# Mutations in an antibody Fv against an HMA domain-containing protein

The target is an HMA domain-containing protein from Planctomycetota.

Target sequence: MKNRLLGFILILFTASATATNISTAQPVPEGMEKVHVDVKGMTCSKCQDKVQTALDALPDVRSVVVKWEQGTAELLVNKGSDHKELEEAIKRAGFTVSSIKCACKG

Starting Fv, numbered sequentially along each chain: VH: EVQLQQSGAELVKPGASVKLSCKASGYTSTYYFIHWVKQRPGQGLEWIGLIAYGSGRTYYNEKFKTRATLTVDKSSSTAYMQLSSLTSEDSAVYYCARDLGEYGYFTMDVWGTGTTVTVSS VL: QIVLTQSPALMAASPGEKVTITCSVSSSVSDNDLHWYQQKSETSPKPWIYGASNLFSGVPIRFSGSGSGTSYSLTISSLEAEDAATYYCQQFDPSNSTFGGGTKLEIK

A model of the two together, with the target as the first chain:
Amino acid sequence: MKNRLLGFILILFTASATATNISTAQPVPEGMEKVHVDVKGMTCSKCQDKVQTALDALPDVRSVVVKWEQGTAELLVNKGSDHKELEEAIKRAGFTVSSIKCACKG
Amino acid sequence: EVQLQQSGAELVKPGASVKLSCKASGYTSTYYFIHWVKQRPGQGLEWIGLIAYGSGRTYYNEKFKTRATLTVDKSSSTAYMQLSSLTSEDSAVYYCARDLGEYGYFTMDVWGTGTTVTVSS
Amino acid sequence: QIVLTQSPALMAASPGEKVTITCSVSSSVSDNDLHWYQQKSETSPKPWIYGASNLFSGVPIRFSGSGSGTSYSLTISSLEAEDAATYYCQQFDPSNSTFGGGTKLEIK
Repeated sequence: MKNRLLGFILILFTASATATNISTAQPVPEGMEKVHVDVKGMTCSKCQDKVQTALDALPDVRSVVVKWEQGTAELLVNKGSDHKELEEAIKRAGFTVSSIKCACKG
Repeated sequence: EVQLQQSGAELVKPGASVKLSCKASGYTSTYYFIHWVKQRPGQGLEWIGLIAYGSGRTYYNEKFKTRATLTVDKSSSTAYMQLSSLTSEDSAVYYCARDLGEYGYFTMDVWGTGTTVTVSS
Repeated sequence: QIVLTQSPALMAASPGEKVTITCSVSSSVSDNDLHWYQQKSETSPKPWIYGASNLFSGVPIRFSGSGSGTSYSLTISSLEAEDAATYYCQQFDPSNSTFGGGTKLEIK
């Protein structure tokens, strides 16, 4: 039964595993950009949820992960979006932005 | 003047669904949230969930999560709540309420007039 | 889930009396997230106090709010007939906001 199990399993893995850059890329969907925001004043998970909710209300924000322990928000936003809106939303929620970092082209 | 106009009373059968509307007027910003709140006759207020108007992102009370669906239609400035699999326990007044999420506060600062839903056989 | 317990559930007081309504919270919350609403018979709730102690526009100055952590209160310094209503405390939580059970205040 298990004499010739090689063909279909190995072909699938080699085709996908060795395509181009096996471990280096973090996929950013086309038309999107990653933004890192440092946020002051989050002292608990409820603070995290308030910042998450405030950023989720912005139409240009596709996704956001807020981590109150690190004081960070990691966002995926529409390319060319106005990062001032991110700061304004966080400020409205009662917190302070200390920096915004983006590996953006624009 | 900001107002939330809610749809009219509903009389429905057990097992049916209802879709309630909440139309905002007198406010032009798209940065706000709409809460939905249930009140059975002679009882207190119960939070159902909220929706961010600008993005459509939703948050639900776990009790309602499988039966309630919150949506927005930006072209008409209207938020909706659909509630399915209705029972007599769903007979209540349903309110929508606006929340600006500003100055560090999340408050229901404008309330709609409420929609009465009656579930009867 | 955070439970808000209001006390008393029902009370009556005479005009001119000082009235205090309490809201006990099952675990500590920020006072910025603790709010009060007034509801009269057959009407929608009205925003009354936000962030534990701040009056909404149009709320008479005889009302005040105080508290922190797990214990909050609404006080009417001199009761007026128009204050007859049910008062609800509420804690904001984007994943599950909750209301207290209400305190019905009657004038006698």

All structures and changes in binding described here are predictions of a computational model, not measurements.

## 1. VL D33W

VL Asp33, in CDR-L1, forms a salt bridge with target Lys50, and this design replaces it with tryptophan. The modelled interaction becomes much weaker, so the starting Fv remains the template. No reliable binding pose emerges. The mutation removes a negative charge beside a lysine and adds a bulky ring, and either could be responsible.

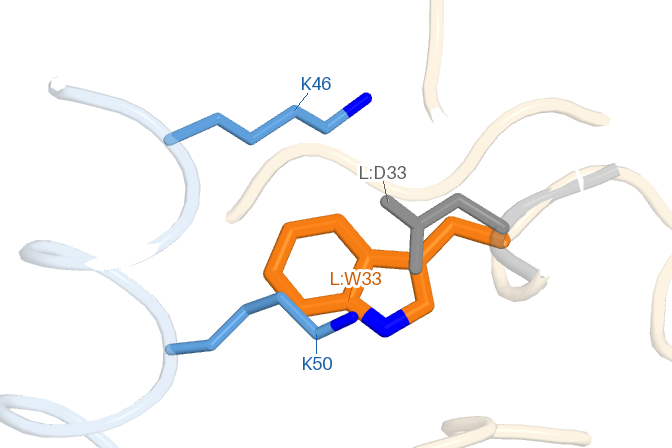
VL D33W laid onto the template's pose beside target Lys46 and Lys50, with the old side chain in gray, the new one in orange and target residues in blue. In every panel, a dashed line is a polar contact in that particular model; some don't hold up in repeat predictions, and the text doesn't count them.

## 2. VH Y59F

VH Tyr59, in CDR-H2, rests against target Thr53 and hydrogen-bonds to target Asp56. Changing it to phenylalanine gives a predicted loss, and the mutation is dropped. The ring still meets Thr53, but the bond to Asp56 goes with the hydroxyl group, which suggests that this polar contact adds to what the ring provides.

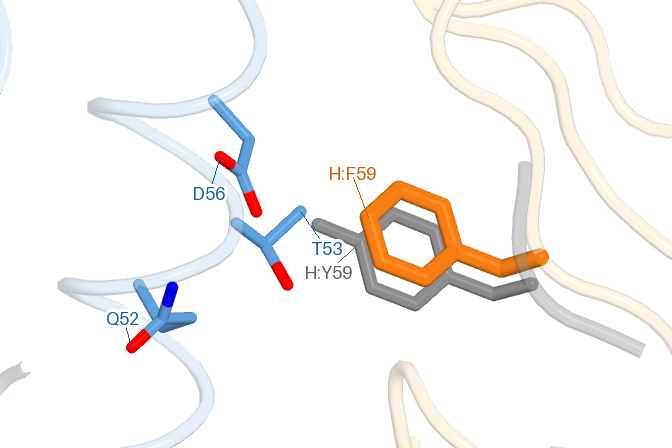
VH Y59F with target Gln52, Thr53 and Asp56.

## 3. VH Y31H

Histidine replaces VH Tyr31 of CDR-H1, which hydrogen-bonds to the backbone of target Ala54 and lies against target Ala57, Leu58, Ala89 and Arg92. The predicted loss is large, and the template is unchanged. The Fv can no longer be placed with confidence. A smaller, more polar ring probably covers this mostly nonpolar patch poorly and may fall short of the Ala54 backbone.

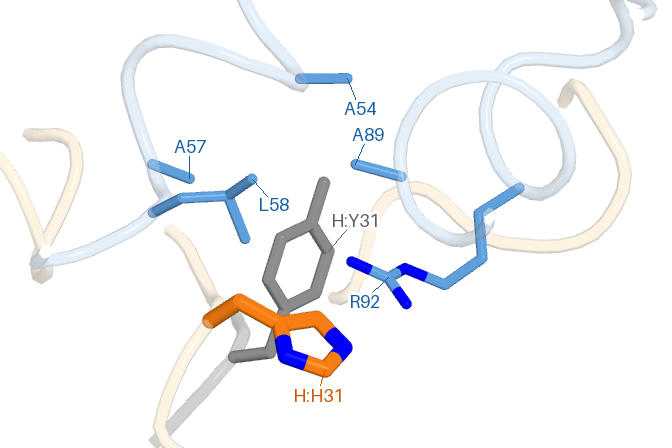
VH Y31H with target Ala54, Ala57, Leu58, Ala89 and Arg92.

## 4. VH Y31W

The same VH Tyr31, bonded to target Ala54 and packed on the patch around target Leu58, now becomes tryptophan. This greatly weakens the modelled interaction, and tyrosine stays. The pose is again uncertain. Tryptophan offers ample nonpolar surface but is wider and lacks the hydroxyl, so an aromatic ring alone appears insufficient.

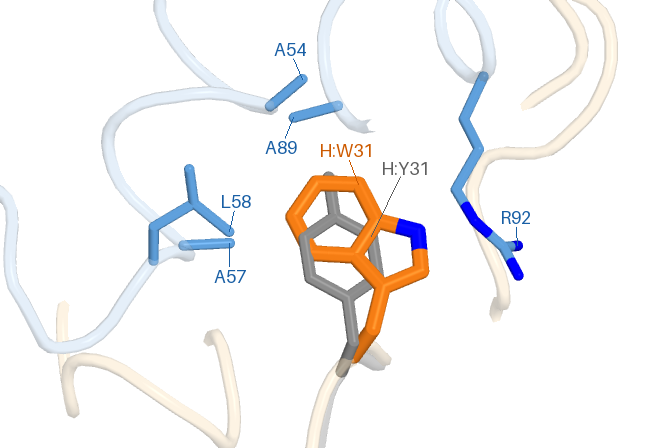
VH Y31W with target Ala54, Ala57, Leu58, Ala89 and Arg92.

## 5. VH G101A

VH Gly101, in CDR-H3, only grazes target Arg92 and Ala93. Alanine in its place brings a large predicted gain, and this design becomes the template. The backbone of VH Ala101 now hydrogen-bonds to Arg92, and VL Phe92 gains packing against target Lys50. Because the new bond comes from the main chain, the methyl group probably acts indirectly, restricting a flexible loop to a shape that suits the target.

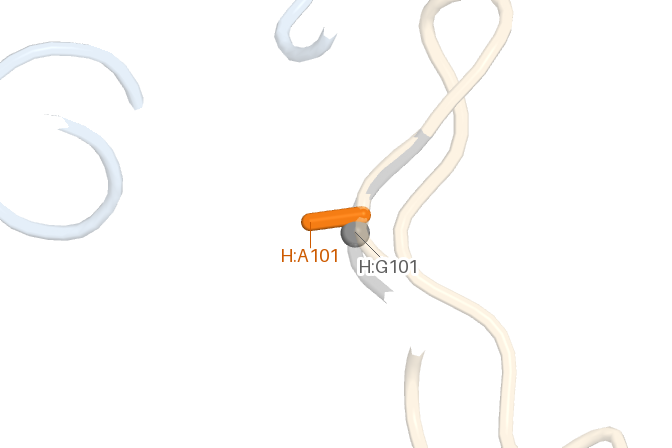
VH G101A, with no target residue close enough to be drawn.

## 6. VH G54Y

Tyrosine is introduced at VH Gly54, a CDR-H2 residue in marginal contact with target Ala57 and Pro59. The modelled interaction is far weaker, so glycine is retained. The model finds no dependable pose. There may be too little room for a ring here, or the turn may need backbone angles that glycine adopts most easily.

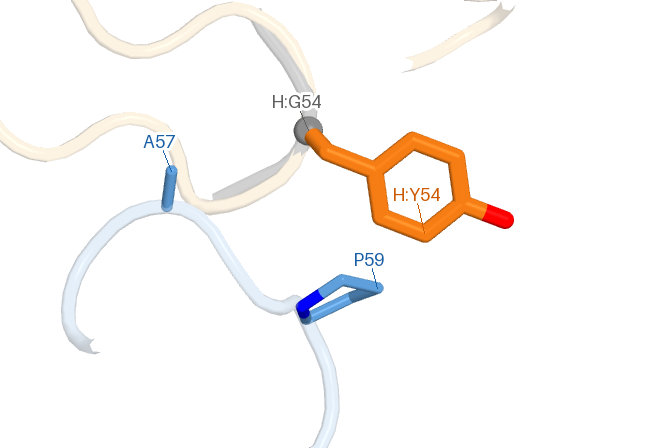
VH G54Y laid onto the template's pose, with target Ala57 and Pro59.

## 7. VH Y103D

VH Tyr103, in CDR-H3, shares a backbone-to-backbone hydrogen bond with target Arg92 and is changed to aspartate. The modelled interaction gets stronger, and the template now carries VH G101A/Y103D.

VH Asp103 only brushes Arg92. In addition, VH Ala101 loses its hydrogen bond to that arginine, and VH Glu102 loses both its packing and its salt bridge there. The contacts therefore do not explain the gain. Longer-range attraction to the arginine or a change in the loop's preferred shape is possible.

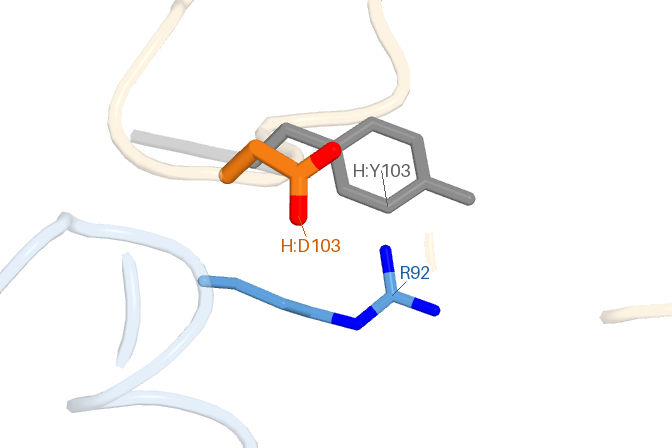
VH Y103D with target Arg92.

## 8. VH E102S

Serine replaces VH Glu102, which has only slight contact with target Arg92 in the current template. A large predicted loss follows, and glutamate is kept. The complex has no well-defined pose. So slight a contact hardly accounts for the result, although the negative charge may help hold CDR-H3 near the arginine without a steady salt bridge.

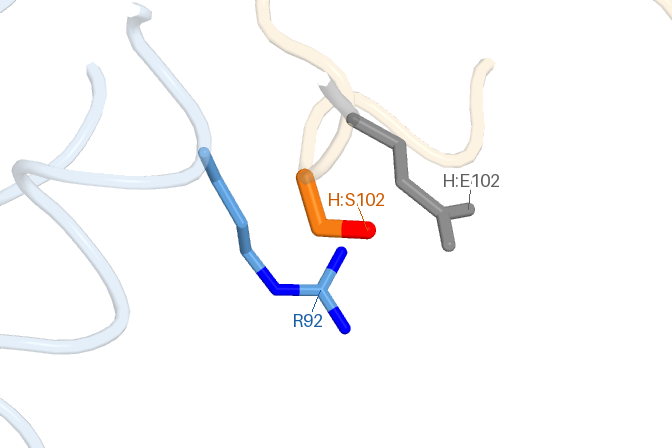
VH E102S laid onto the template's pose, with target Arg92.

## 9. VL S95R

VL Ser95, in CDR-L3, has no consistent contact with the target and is mutated to arginine. The result is a predicted gain, and VL S95R joins VH G101A/Y103D in the template. VL Arg95 packs against target Asp49 and forms a salt bridge with it. The long, positive side chain appears to reach an acidic helix residue that serine cannot, and it may also offset repulsion between Asp49 and nearby VL Asp93.

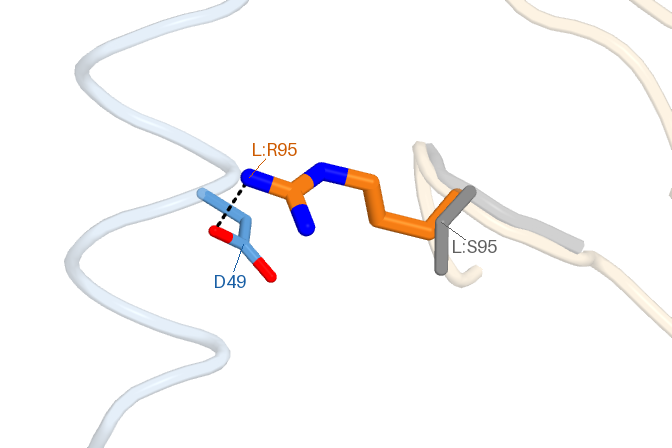
VL S95R with target Asp49.

## 10. VL D33Q

In this template, VL Asp33 packs against target Lys46 and Lys50 and forms salt bridges with both. With glutamine there, the modelled interaction gets weaker, and the mutation is not carried forward.

VL Gln33 makes only glancing contact with Lys50. VL Asp31 picks up a salt bridge to that lysine, but VL Gln91 and the VL Phe92 backbone lose their hydrogen bonds to Lys46, and VH Phe106 no longer packs on target Ala93. The charge at position 33 seems to organize the lysines for neighboring contacts as well as its own.

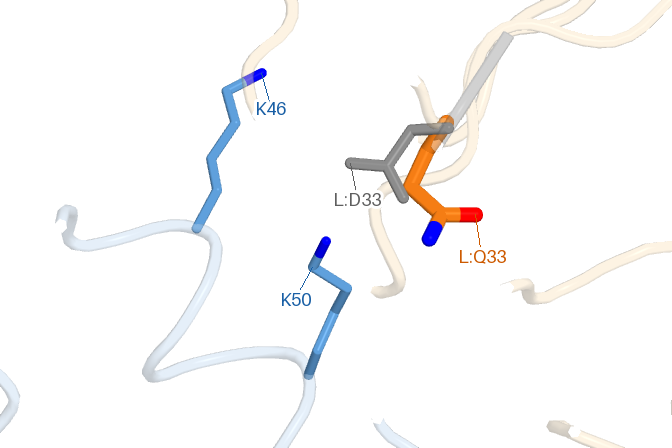
VL D33Q with target Lys46 and Lys50.

## 11. VL P94W

Tryptophan takes the place of VL Pro94, a CDR-L3 residue seated against target Asp49, Lys50 and Thr53. The design shows a large predicted loss and is set aside. Despite its size, VL Trp94 scarcely meets those residues. Target Lys46 loses its salt bridge with VL Asp33 and its hydrogen bond with VL Gln91, and VH Phe106 loses its packing on target Ala93, although VH Asp103 gains a main-chain hydrogen bond with target Arg92. Proline's compact, rigid ring probably lets the loop sit close to the helix.

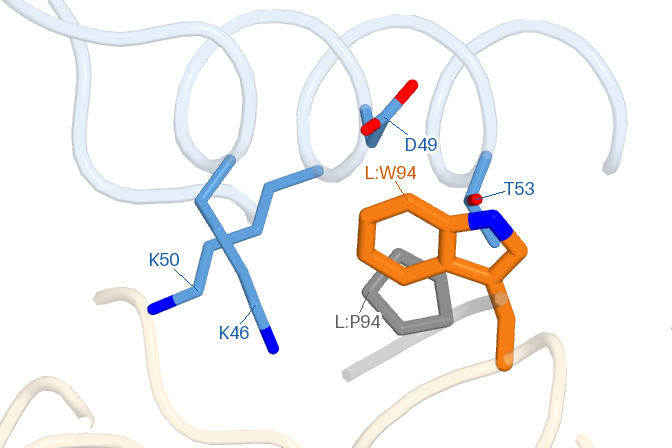
VL P94W with target Lys46, Asp49, Lys50 and Thr53.

## 12. VH G104Y

VH Gly104, whose backbone hydrogen-bonds to that of target Arg92, becomes tyrosine. The modelled interaction weakens sharply, leaving the template as it is. No trustworthy pose is obtained. Where two main chains approach this closely, a large side chain is likely to clash or to bend CDR-H3 out of its bonding geometry.

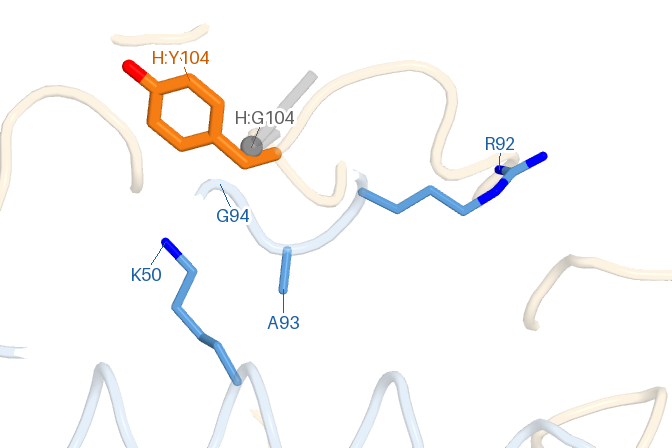
VH G104Y laid onto the template's pose, with target Lys50, Arg92, Ala93 and Gly94.

## 13. VH Y31V

Valine replaces VH Tyr31, which here hydrogen-bonds to the target Ala54 backbone and packs against target Ala54, Ala57, Leu58, Ala89 and Arg92. There is a large predicted loss, and the template keeps tyrosine.

VH Val31 reaches only Leu58. VH Ser55 also loses its packing and backbone bond with Ala57, and VH Leu100 its backbone bond to Arg92. Together with the histidine and tryptophan designs, this suggests that the site favors tyrosine's combination of length, ring shape and terminal hydroxyl.

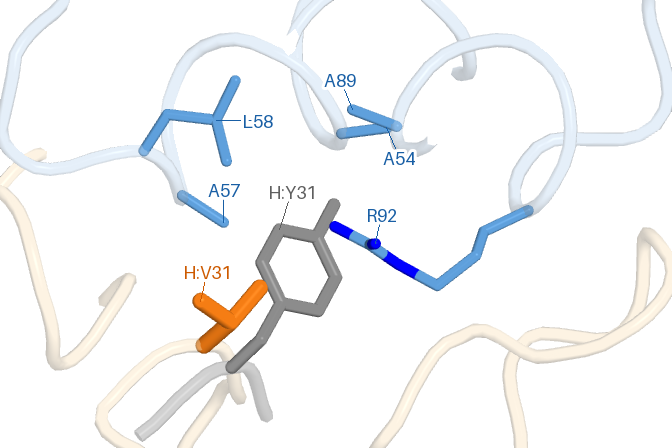
VH Y31V with target Ala54, Ala57, Leu58, Ala89 and Arg92.

## 14. VH D103T

VH Asp103, lightly in contact with target Arg92, is changed to threonine. The modelled interaction becomes much weaker, and aspartate stays. The pose is too uncertain to assign contacts. Losing the charge may reduce attraction to the arginine, and branching next to the backbone may disturb the loop.

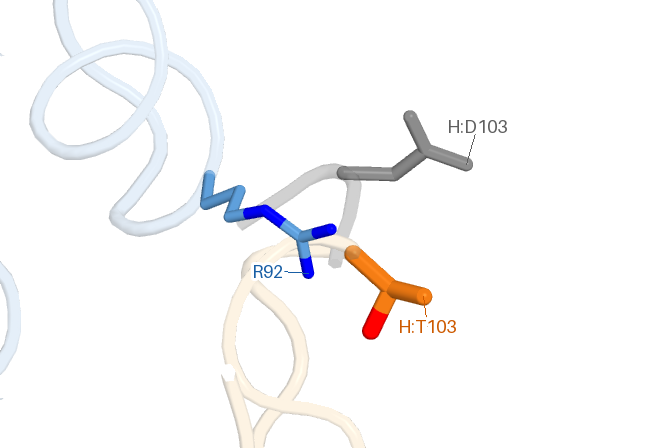
VH D103T laid onto the template's pose, with target Arg92.

## 15. VL D33E

Glutamate replaces VL Asp33, which packs on and pairs with target Lys46 and Lys50. The modelled interaction is essentially unchanged, so the template is retained. VL Glu33 keeps both salt bridges but packs only against Lys46, while Lys50 gains a hydrogen bond from VL Asn32 and packing from VL Phe92. Set beside the glutamine and tryptophan designs, this implies that negative charge matters more here than exact length.

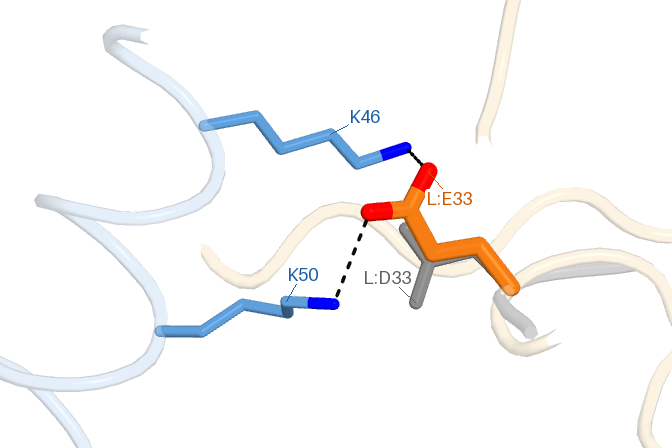
VL D33E with target Lys46 and Lys50.

## 16. VH D103L

Leucine is substituted for VH Asp103, which just reaches target Arg92. The predicted loss is large, and the mutation is discarded. The model does not settle on a pose. Leucine, like threonine, removes the charge, yet earlier templates hold a defined pose with uncharged tyrosine here. Charge is thus unlikely to be the whole explanation, and the effect of each side chain on loop shape may also count.

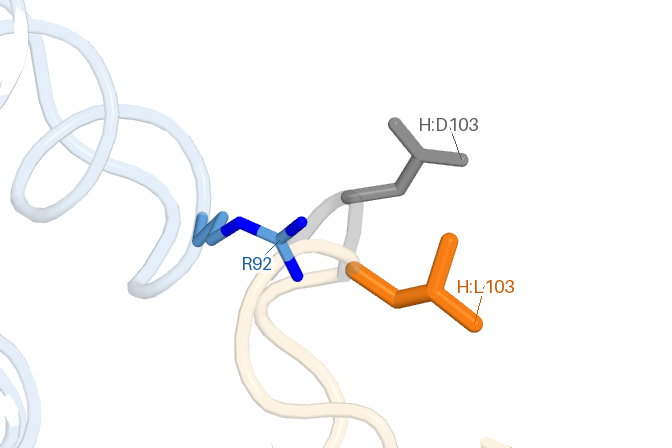
VH D103L laid onto the template's pose, with target Arg92.

## Final design and target preferences

The best design is design 9, carrying VH G101A/Y103D and VL S95R. Its modelled interaction is much stronger than that of the starting Fv, and its interface is predicted with confidence.

Final sequence: VH: EVQLQQSGAELVKPGASVKLSCKASGYTSTYYFIHWVKQRPGQGLEWIGLIAYGSGRTYYNEKFKTRATLTVDKSSSTAYMQLSSLTSEDSAVYYCARDLAEDGYFTMDVWGTGTTVTVSS VL: QIVLTQSPALMAASPGEKVTITCSVSSSVSDNDLHWYQQKSETSPKPWIYGASNLFSGVPIRFSGSGSGTSYSLTISSLEAEDAATYYCQQFDPRNSTFGGGTKLEIK

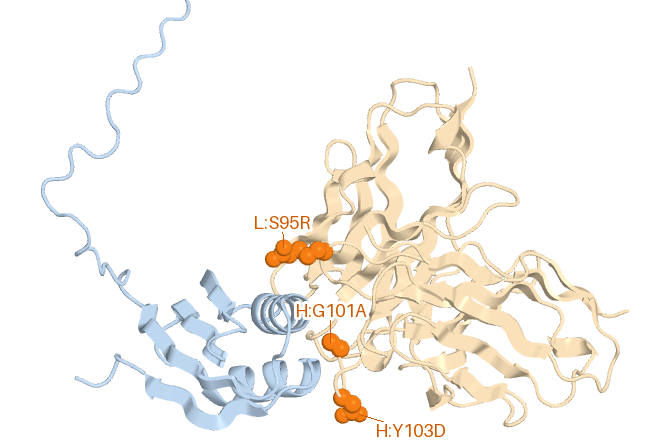
The final complex, with the target in pale blue, the Fv in pale orange and side chains that differ from the start as orange spheres.

On the target helix bearing Lys46, Asp49 and Lys50, the predictions favor complementary charges: aspartate or glutamate at VL 33 for the lysines, and arginine at VL 95 for the aspartate. Compact VL Pro94 fits against the same helix. Further along, they favor tyrosines that both pack and hydrogen-bond, with VH Tyr59 at target Thr53 and Asp56, and VH Tyr31 on the patch around target Ala54 and Leu58.

Target Arg92 is held mainly by the CDR-H3 backbone, through VH Leu100, Ala101 and Gly104 in the final model. Here the predictions favor alanine at VH 101, glycine at VH 104 and the acidic VH Glu102 and Asp103, even though these last two make little direct contact. They disfavor neutralizing VL 33, exchanging either tyrosine for the alternatives tried, and placing bulky aromatic side chains at VH 54, VH 104 or VL 94.